# Replacements in a nanobody against a Carboxydocella DUF4911 domain-containing protein

Target, the DUF4911 domain-containing protein: MAKRYRGQGGVSTVRPGGHPEEVFLKIKIAPGCIRYLKNILEGYEHLAFMVPLNGREGIVALHTTSSLKNNLIAVLENLPFPVVFLYD

Starting nanobody (VHH), numbered sequentially along the chain: QVQLVESGGGLVRPGGSLRLSCAASGSSFYPSLMGWYRQAPGKQRELVARITYSDSTDYADSVKGRFTISRDNAKNAVYLQMNSLKPEDTAVYYCNARKSVRSDTDYWGQGTQVTVSS

Backbone model:
């Protein structure tokens, strides 16, 4: 099994009183790709988690942080299927 | 539905600068790719620069170091800063957007003339 990376996946400091760093991406993909994308994101510790918004239409929210948002977008841009970035 | 509107072209002397702007309207999405192509009379349209939604950039060799592409996702806009302009940069510059990296659906602007001449 791959070595656990404790330094980036361990203890984090959370600012009191707010979550200004929490952001999300709204995307559309083929509905049949939702499970595949979920499995891919689970392989990237702490990158994002998925919340279905309209599974029949393939519309999901990907919750992440402002510091990881561009990394998430780059991963999505390299997937083997179309990903459309929707307005919030 | 999606319309791309370019601005910022014009006539400039060699060594001068211009900044092209392009905004997407009528869109419900952020294009995965936005960029600039150019076409001089009698030549094929060629890529000048393009930028992804994650800000990864690609430039033609002939413009590297002189041109800079950027995008403003809040405005759904893309910009081309053109410095050290040469007569061979004379062309109609077209804004382009692609819905998704894996899509064949492109949108094109009407073009803006850039003329570099003494």
């Amino acid at each position: 099994m791959a070595k656990r990376y404790r330094g980036q996946g361990g203890v984090s400091t959370v600012r009191p009183g707010g979550h200004p760093e929490e952001v999300f991406l709204k995307i559309k993909i083929a509905p049949g790709c939702i499970r595949y994308l979920k499995n891919i994101l689970e392989g990237y510790e702490h990158l994002a988690f998925m919340v279905p918004l309209n599974g029949r239409e393939g519309i999901v929210a990907l919750h992440t942080t402002s510091s990881l948002k561009n990394n998430l977008i780059a991963v999505l841009e390299n997937l083997p299927f179309p990903v459309v970035f929707l307005y919030d | 539905q999606v319309q791309l509107v370019e601005s910022g072209g014009g006539l400039v002397r060699p060594g001068g600068s211009l900044r092209l702007s392009c905004a997407a309207s009528g869109s419900s999405f952020y294009p995965s790719l936005m960029g600039w192509y150019r076409q001089a009379p009698g030549k094929q349209r060629e890529l000048v620069a393009r930028i992804t939604y994650s800000d990864s950039t690609d430039y033609a060799d002939s413009v590297k170091g002189r041109f800079t592409i950027s995008r403003d996702n809040a405005k759904n806009a893309v910009y081309l800063q053109m410095n050290s302009l040469k007569p061979e940069d004379t062309a109609v510059y077209y804004c382009n957007a692609r819905k998704s990296v894996r899509s064949d659906t492109d949108y094109w602007g009407q073009g803006t003339q850039v003329t570099v001449s003494s």

Binding was never measured; all structures and outcomes here are computed predictions.

## F29Y/S54N/D55F

This mutant had lower predicted affinity than the starting design. Binder Phe29 in CDR1 had rested against target Val84 and Leu86. In CDR2, Ser54 had packed on target Ile73 and Ala74 and hydrogen-bonded to Glu77, while Asp55 had no consistent contact. The mutant could not be placed reliably on the target, and no single replacement could be blamed.

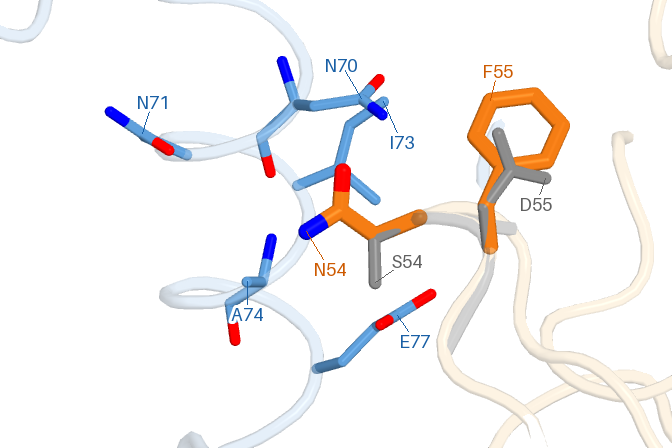
S54N and D55F overlaid on the earlier pose near target Asn70, Ile73, Ala74 and Glu77, with old side chains gray, new ones orange and target residues blue. Each close-up shows one of several predicted models, with close polar atoms joined by dashes; only those that persist from model to model count as bonds in the text.

## S28F

The S28F change was predicted to be neutral for binding. Both serine and phenylalanine at this CDR1 position formed a backbone-to-backbone hydrogen bond with target Tyr87, and the added ring found no packing partner. The starting design remained the current lead.

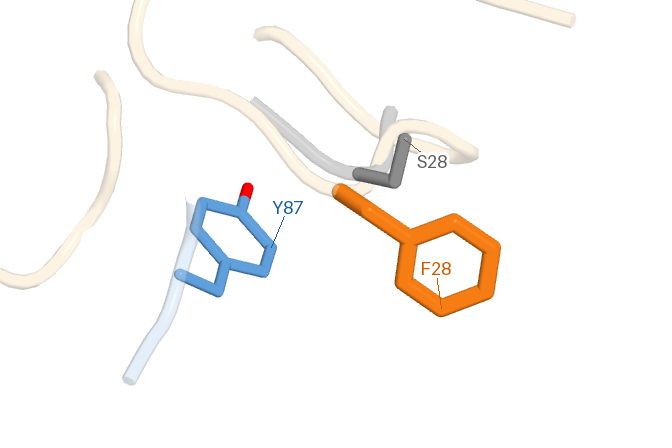
S28F beside target Tyr87.

## S32G

Under S32G, modelled binding was better. Binder Ser32 in CDR1 had only grazed target Glu77, Val83 and Phe85, and glycine grazed Glu77 alone. Binder Ser28 also lost its bond to target Tyr87, and Ser54 its packing on target Ala74, so the contacts did not explain the gain. Glycine may have eased the loop's fit. This mutant became the current lead.

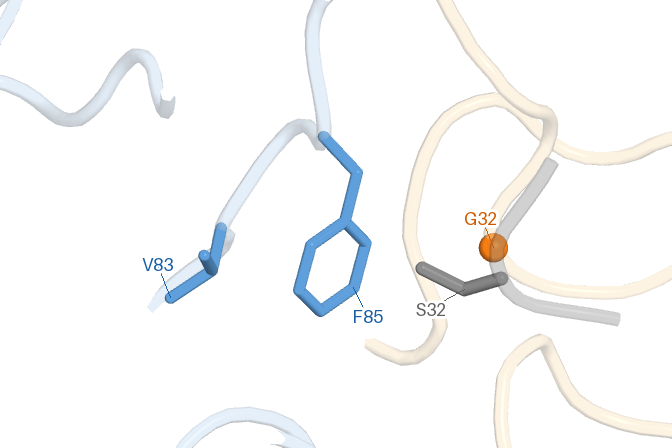
S32G near target Val83 and Phe85.

## F29V

The predicted outcome for F29V, compared with the current lead, was a wash. Valine packed on target Val84 as phenylalanine had, suggesting that this hydrophobic contact did not need a ring. Binder Ser28 gained packing and a backbone bond with target Tyr87, and binder Arg102 bonded to the backbone of target Asn78, without evident benefit. Phe29 was kept.

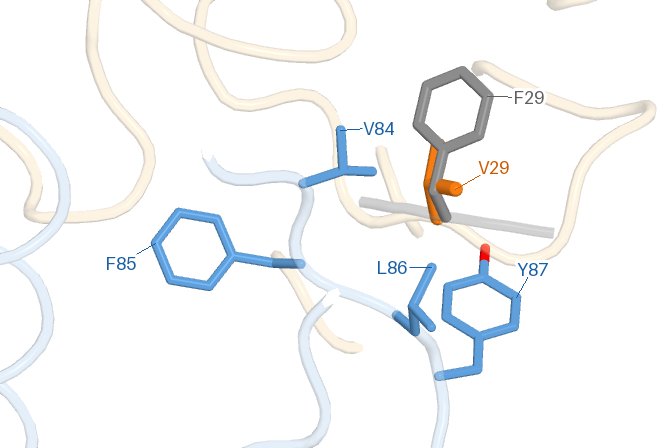
F29V alongside target Val84, Phe85, Leu86 and Tyr87.

## V101L

The prediction suggested that V101L may leave the binder about as potent as the current lead. At this CDR3 position, the longer leucine lay against target Glu77 just as valine had and reached nothing new. Binder Thr52 lost its hydrogen bond to the same glutamate. Val101 stayed.

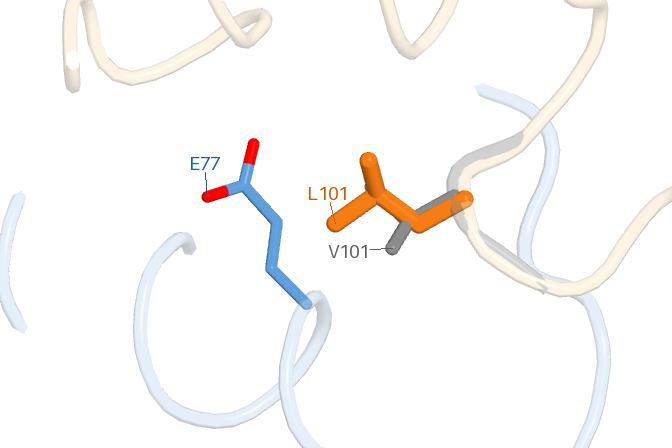
V101L next to target Glu77.

## Y53I

With Y53I, the computed affinity rose. Like tyrosine, isoleucine at this CDR2 position packed on target Ile73 and Phe85 and bonded through its backbone to Glu77. Neighboring binder Thr52 gained packing on Glu77. A compact, branched hydrocarbon may have suited the greasy patch between the target's helix and strand, letting the loop settle closer. The current lead now carried S32G/Y53I.

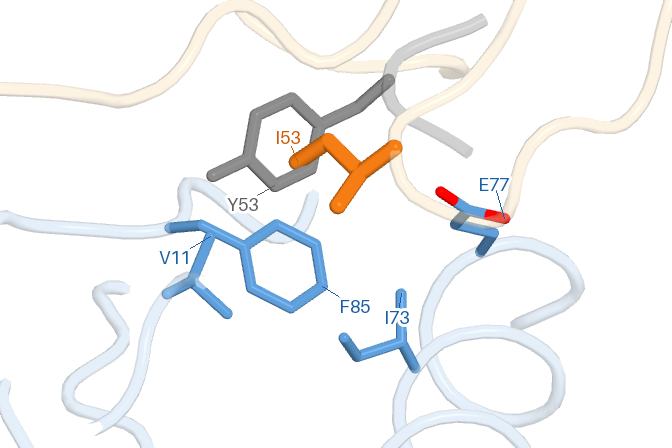
Y53I among target Val11, Ile73, Glu77 and Phe85.

## S28T/P31L/D106Q

This mutant had higher predicted affinity than the current lead. Binder Ser28 had brushed target Leu86 and Tyr87, and threonine brushed only Tyr87. Positions 31 in CDR1 and 106 in CDR3 had no consistent target contact before or after.

Two hydrogen bonds appeared elsewhere, from the backbone of binder Ser54 to target Asn70 and from binder Arg102 to the backbone of target Asn78. The effect was perhaps indirect, through loop shape, and could not be credited to one replacement. All three were carried forward.

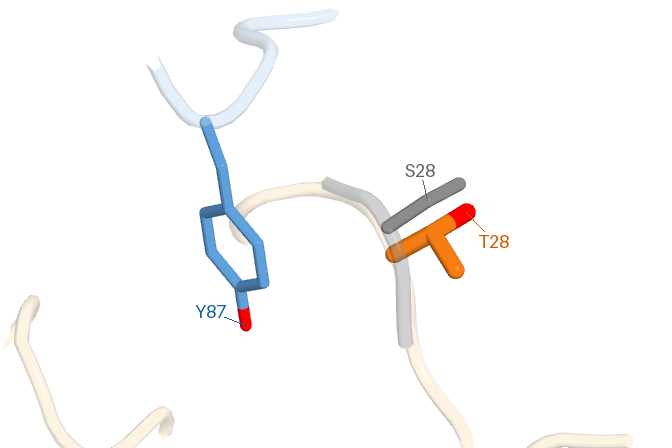
S28T near target Tyr87.

## S27T/G32R/K99N

The S27T/G32R/K99N change was predicted to hurt binding severely. Binder Ser27 and Gly32 had lightly touched target Tyr87 and Glu77, respectively, while Lys99 in CDR3 had packed on target Val84. No dependable pose emerged. Arginine may have crowded the space at position 32, or asparagine may have lacked lysine's long hydrocarbon stem, but neither was tested alone. The mutant was dropped.

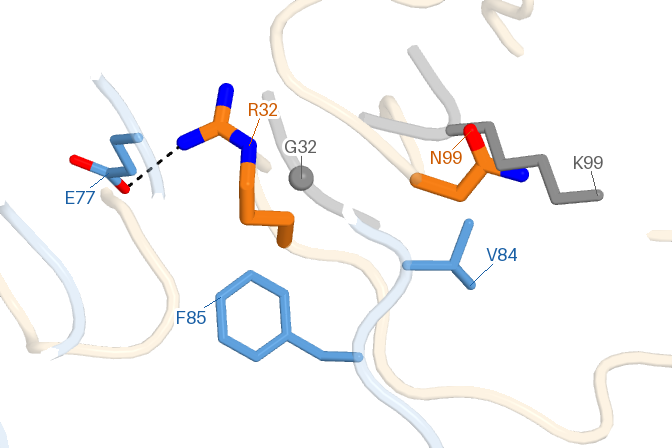
G32R and K99N with target Glu77, Val84 and Phe85.

## Y30W/S54M/V101R

Under Y30W/S54M/V101R, modelled binding was far worse. Binder Tyr30 in CDR1 had paired its backbone with target Phe85 and packed along Phe85, Leu86 and Tyr87. Ser54 had fitted against the target helix, and Val101 against target Glu77. All three side chains grew, and methionine gave up serine's hydroxyl. Crowding was plausible, but the pose was too uncertain to locate it. The current lead stood.

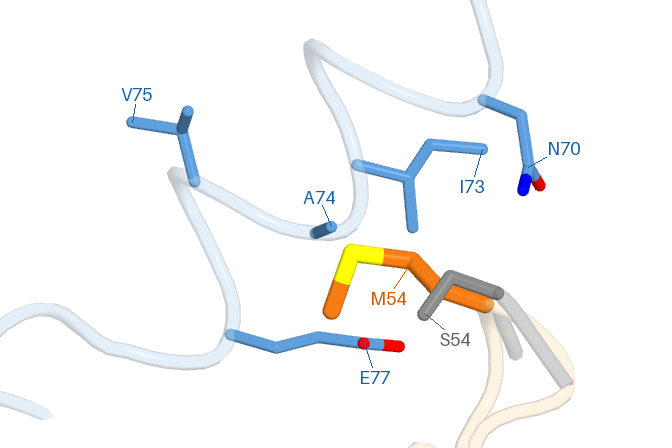
S54M overlaid on the earlier pose near target Asn70, Ile73, Ala74, Val75 and Glu77.

## F29Y

Against the current lead, the predicted result for F29Y was neither a gain nor a loss. Tyrosine kept the packing on target Val84 and also reached Leu86, but its hydroxyl found no bonding partner. This tolerance hinted that the loss with F29Y/S54N/D55F arose in CDR2, although the background had since changed. Phe29 remained.

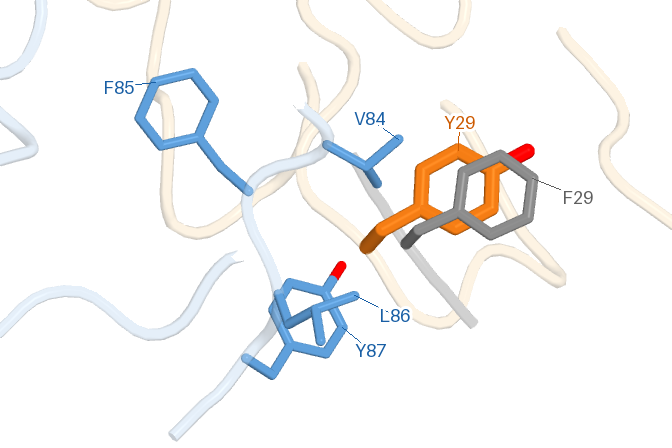
F29Y alongside target Val84, Phe85, Leu86 and Tyr87.

## T105E

As modelled, T105E may leave the binder's potency essentially unchanged. Neither residue at this CDR3 position held a contact with the target, so the new charge apparently had little to act on. Binder Tyr30 gained packing on target Val11, and binder framework Asn73 bonded to the backbone of target Gly9, with no clear benefit. The replacement was not kept.

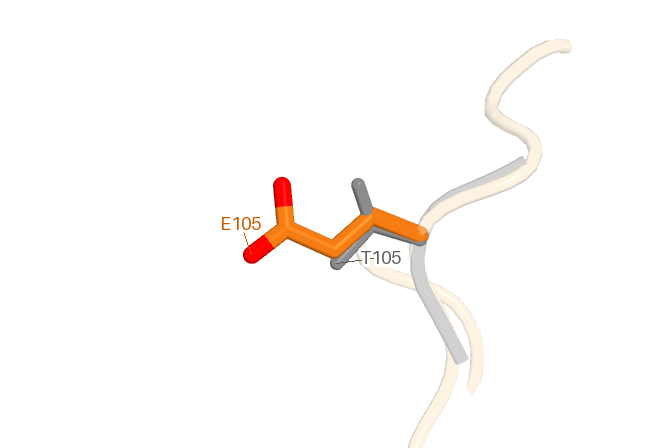
T105E, with the old binder overlaid on the new pose and no target residue near enough to draw.

## Y30M

With Y30M, the expected affinity stayed where it was. Methionine preserved the backbone bond to target Phe85 and the packing on Phe85 and Tyr87, but lost Leu86. In the binder framework, Asn73 gained a backbone bond to target Tyr87, and Asn76 packed against that tyrosine. A long, flexible hydrophobic side chain seemed able to stand in for the ring. The current lead kept Tyr30.

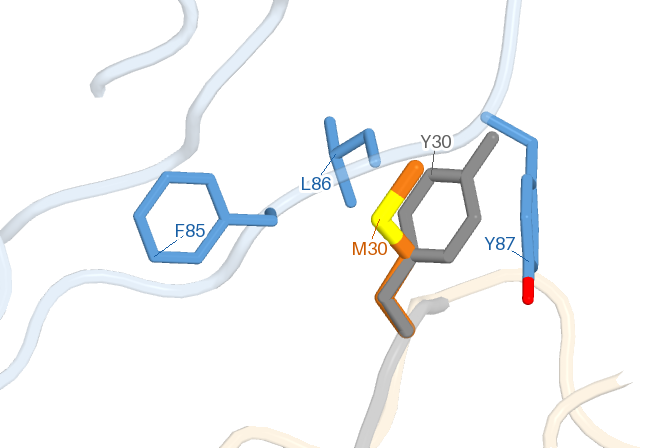
Y30M against target Phe85, Leu86 and Tyr87.

## S54T

This mutant had much lower predicted affinity than the current lead. Binder Ser54 had bonded through its backbone to target Asn70 and Glu77, added a side-chain bond to Glu77, and packed on Ile73 and Ala74. Threonine retained a hydroxyl, yet gave no reliable pose. Its extra methyl group probably did not fit so close to the helix, a size limit consistent with the asparagine and methionine mutants. Ser54 stayed.

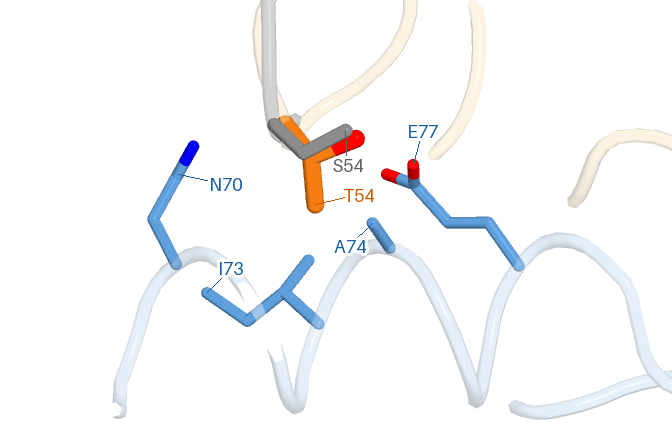
S54T overlaid on the earlier pose near target Asn70, Ile73, Ala74 and Glu77.

## F29M/Y30T/I53V

The F29M/Y30T/I53V change was computed to weaken binding greatly. Binder Met29 still packed on target Val84 and added a backbone bond to Tyr87, while Val53 kept the same partners as isoleucine. Binder Thr30 held the backbone bond to target Phe85 but lost all packing on Phe85, Leu86 and Tyr87. That loss was the likeliest cause, though the smaller valine could also have contributed. None of the replacements was kept.

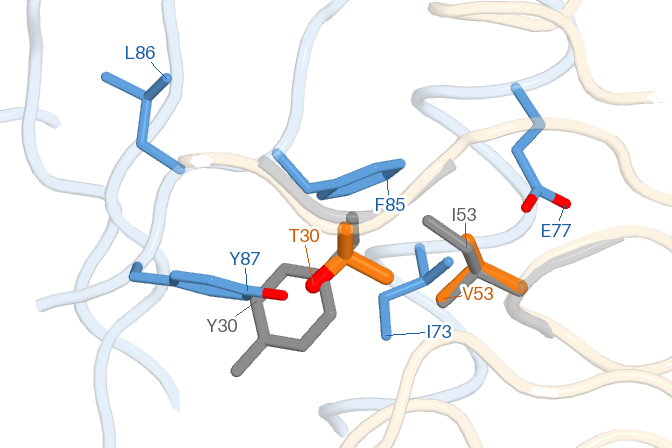
I53V and Y30T with target Ile73, Glu77, Phe85, Leu86 and Tyr87.

## S27A/Y30G/R102A

Under S27A/Y30G/R102A, predicted binding was much worse. Binder Ala27 lost serine's faint contact with target Tyr87, and Gly30 retained only the backbone bond to target Phe85. In CDR3, Ala102 still packed on target Phe81 and Pro82, but lacked arginine's hydrogen bonds to the backbone of Asn78 and Leu79.

A new backbone bond from binder Asn73 to target Tyr87 did not compensate. The losses at positions 30 and 102 could each have mattered, and the current lead was retained.

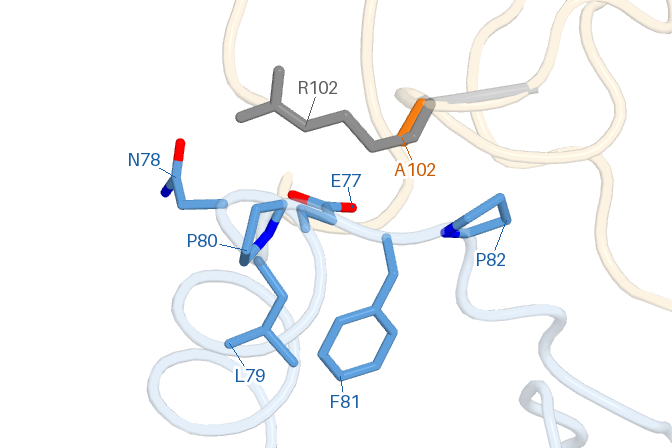
R102A beside the target stretch from Glu77 to Pro82.

## S27G/Y30S/S54N

The predicted outcome for S27G/Y30S/S54N, relative to the current lead, was a large loss. No trustworthy pose remained for comparing contacts. Binder Ser27 had been marginal, so the likelier causes were shrinking Tyr30 on the target strand and enlarging Ser54 against the helix. The mutant was discarded.

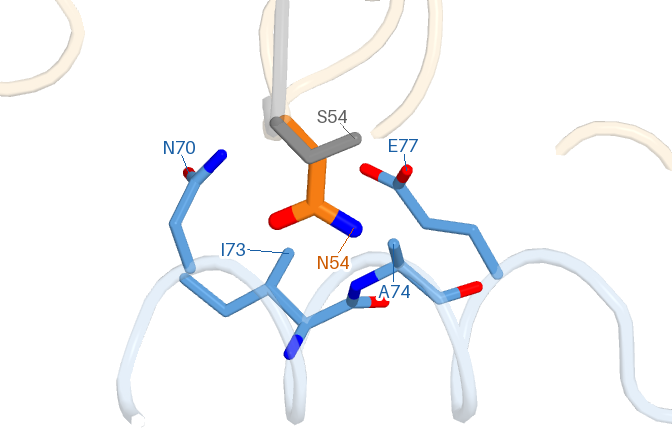
S54N overlaid on the earlier pose near target Asn70, Ile73, Ala74 and Glu77.

## The final design and what the target favors

The best design carried S28T/P31L/S32G/Y53I/D106Q. It was predicted to bind far better than the starting design, with a confidently modelled interface.

Final sequence: QVQLVESGGGLVRPGGSLRLSCAASGSTFYLGLMGWYRQAPGKQRELVARITISDSTDYADSVKGRFTISRDNAKNAVYLQMNSLKPEDTAVYYCNARKSVRSDTQYWGQGTQVTVSS

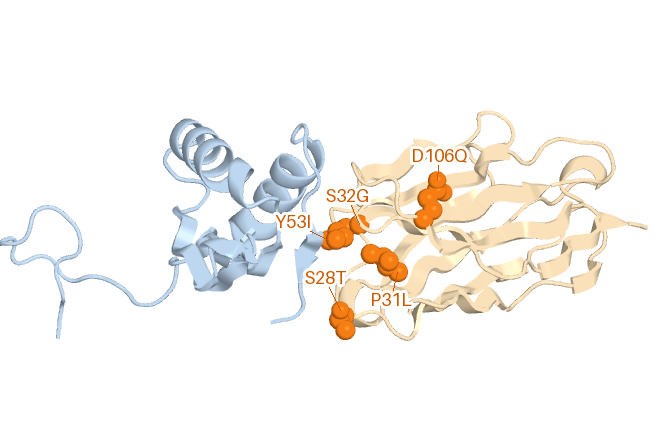
The whole final complex, with the target pale blue, the binder pale orange and side chains that differ from the start as orange spheres.

Along the target strand, the predictions favored a backbone bond to Phe85 from binder position 30, supported by a sizeable hydrophobic side chain, either tyrosine or methionine. Binder position 29 accepted phenylalanine, tyrosine or valine against target Val84. Binder Lys99 also packed on Val84, and framework Asn76 bonded to target Tyr87.

At the target helix, they favored isoleucine over tyrosine at binder position 53, covering target Ile73 and Phe85, and a small serine at 54, bonding to target Asn70 and Glu77. Binder Thr52 and either valine or leucine at 101 also met Glu77, and glycine was preferred to serine at nearby position 32. Binder Arg102 supplied hydrogen bonds to the backbone of target Asn78 and Leu79, though its value was never isolated.

The clearest thing to avoid was a side chain larger than serine at binder position 54. Small residues or tryptophan at 30, arginine at 32 or 101, asparagine at 99 and alanine at 102 were also suspect, but appeared only in combined mutants.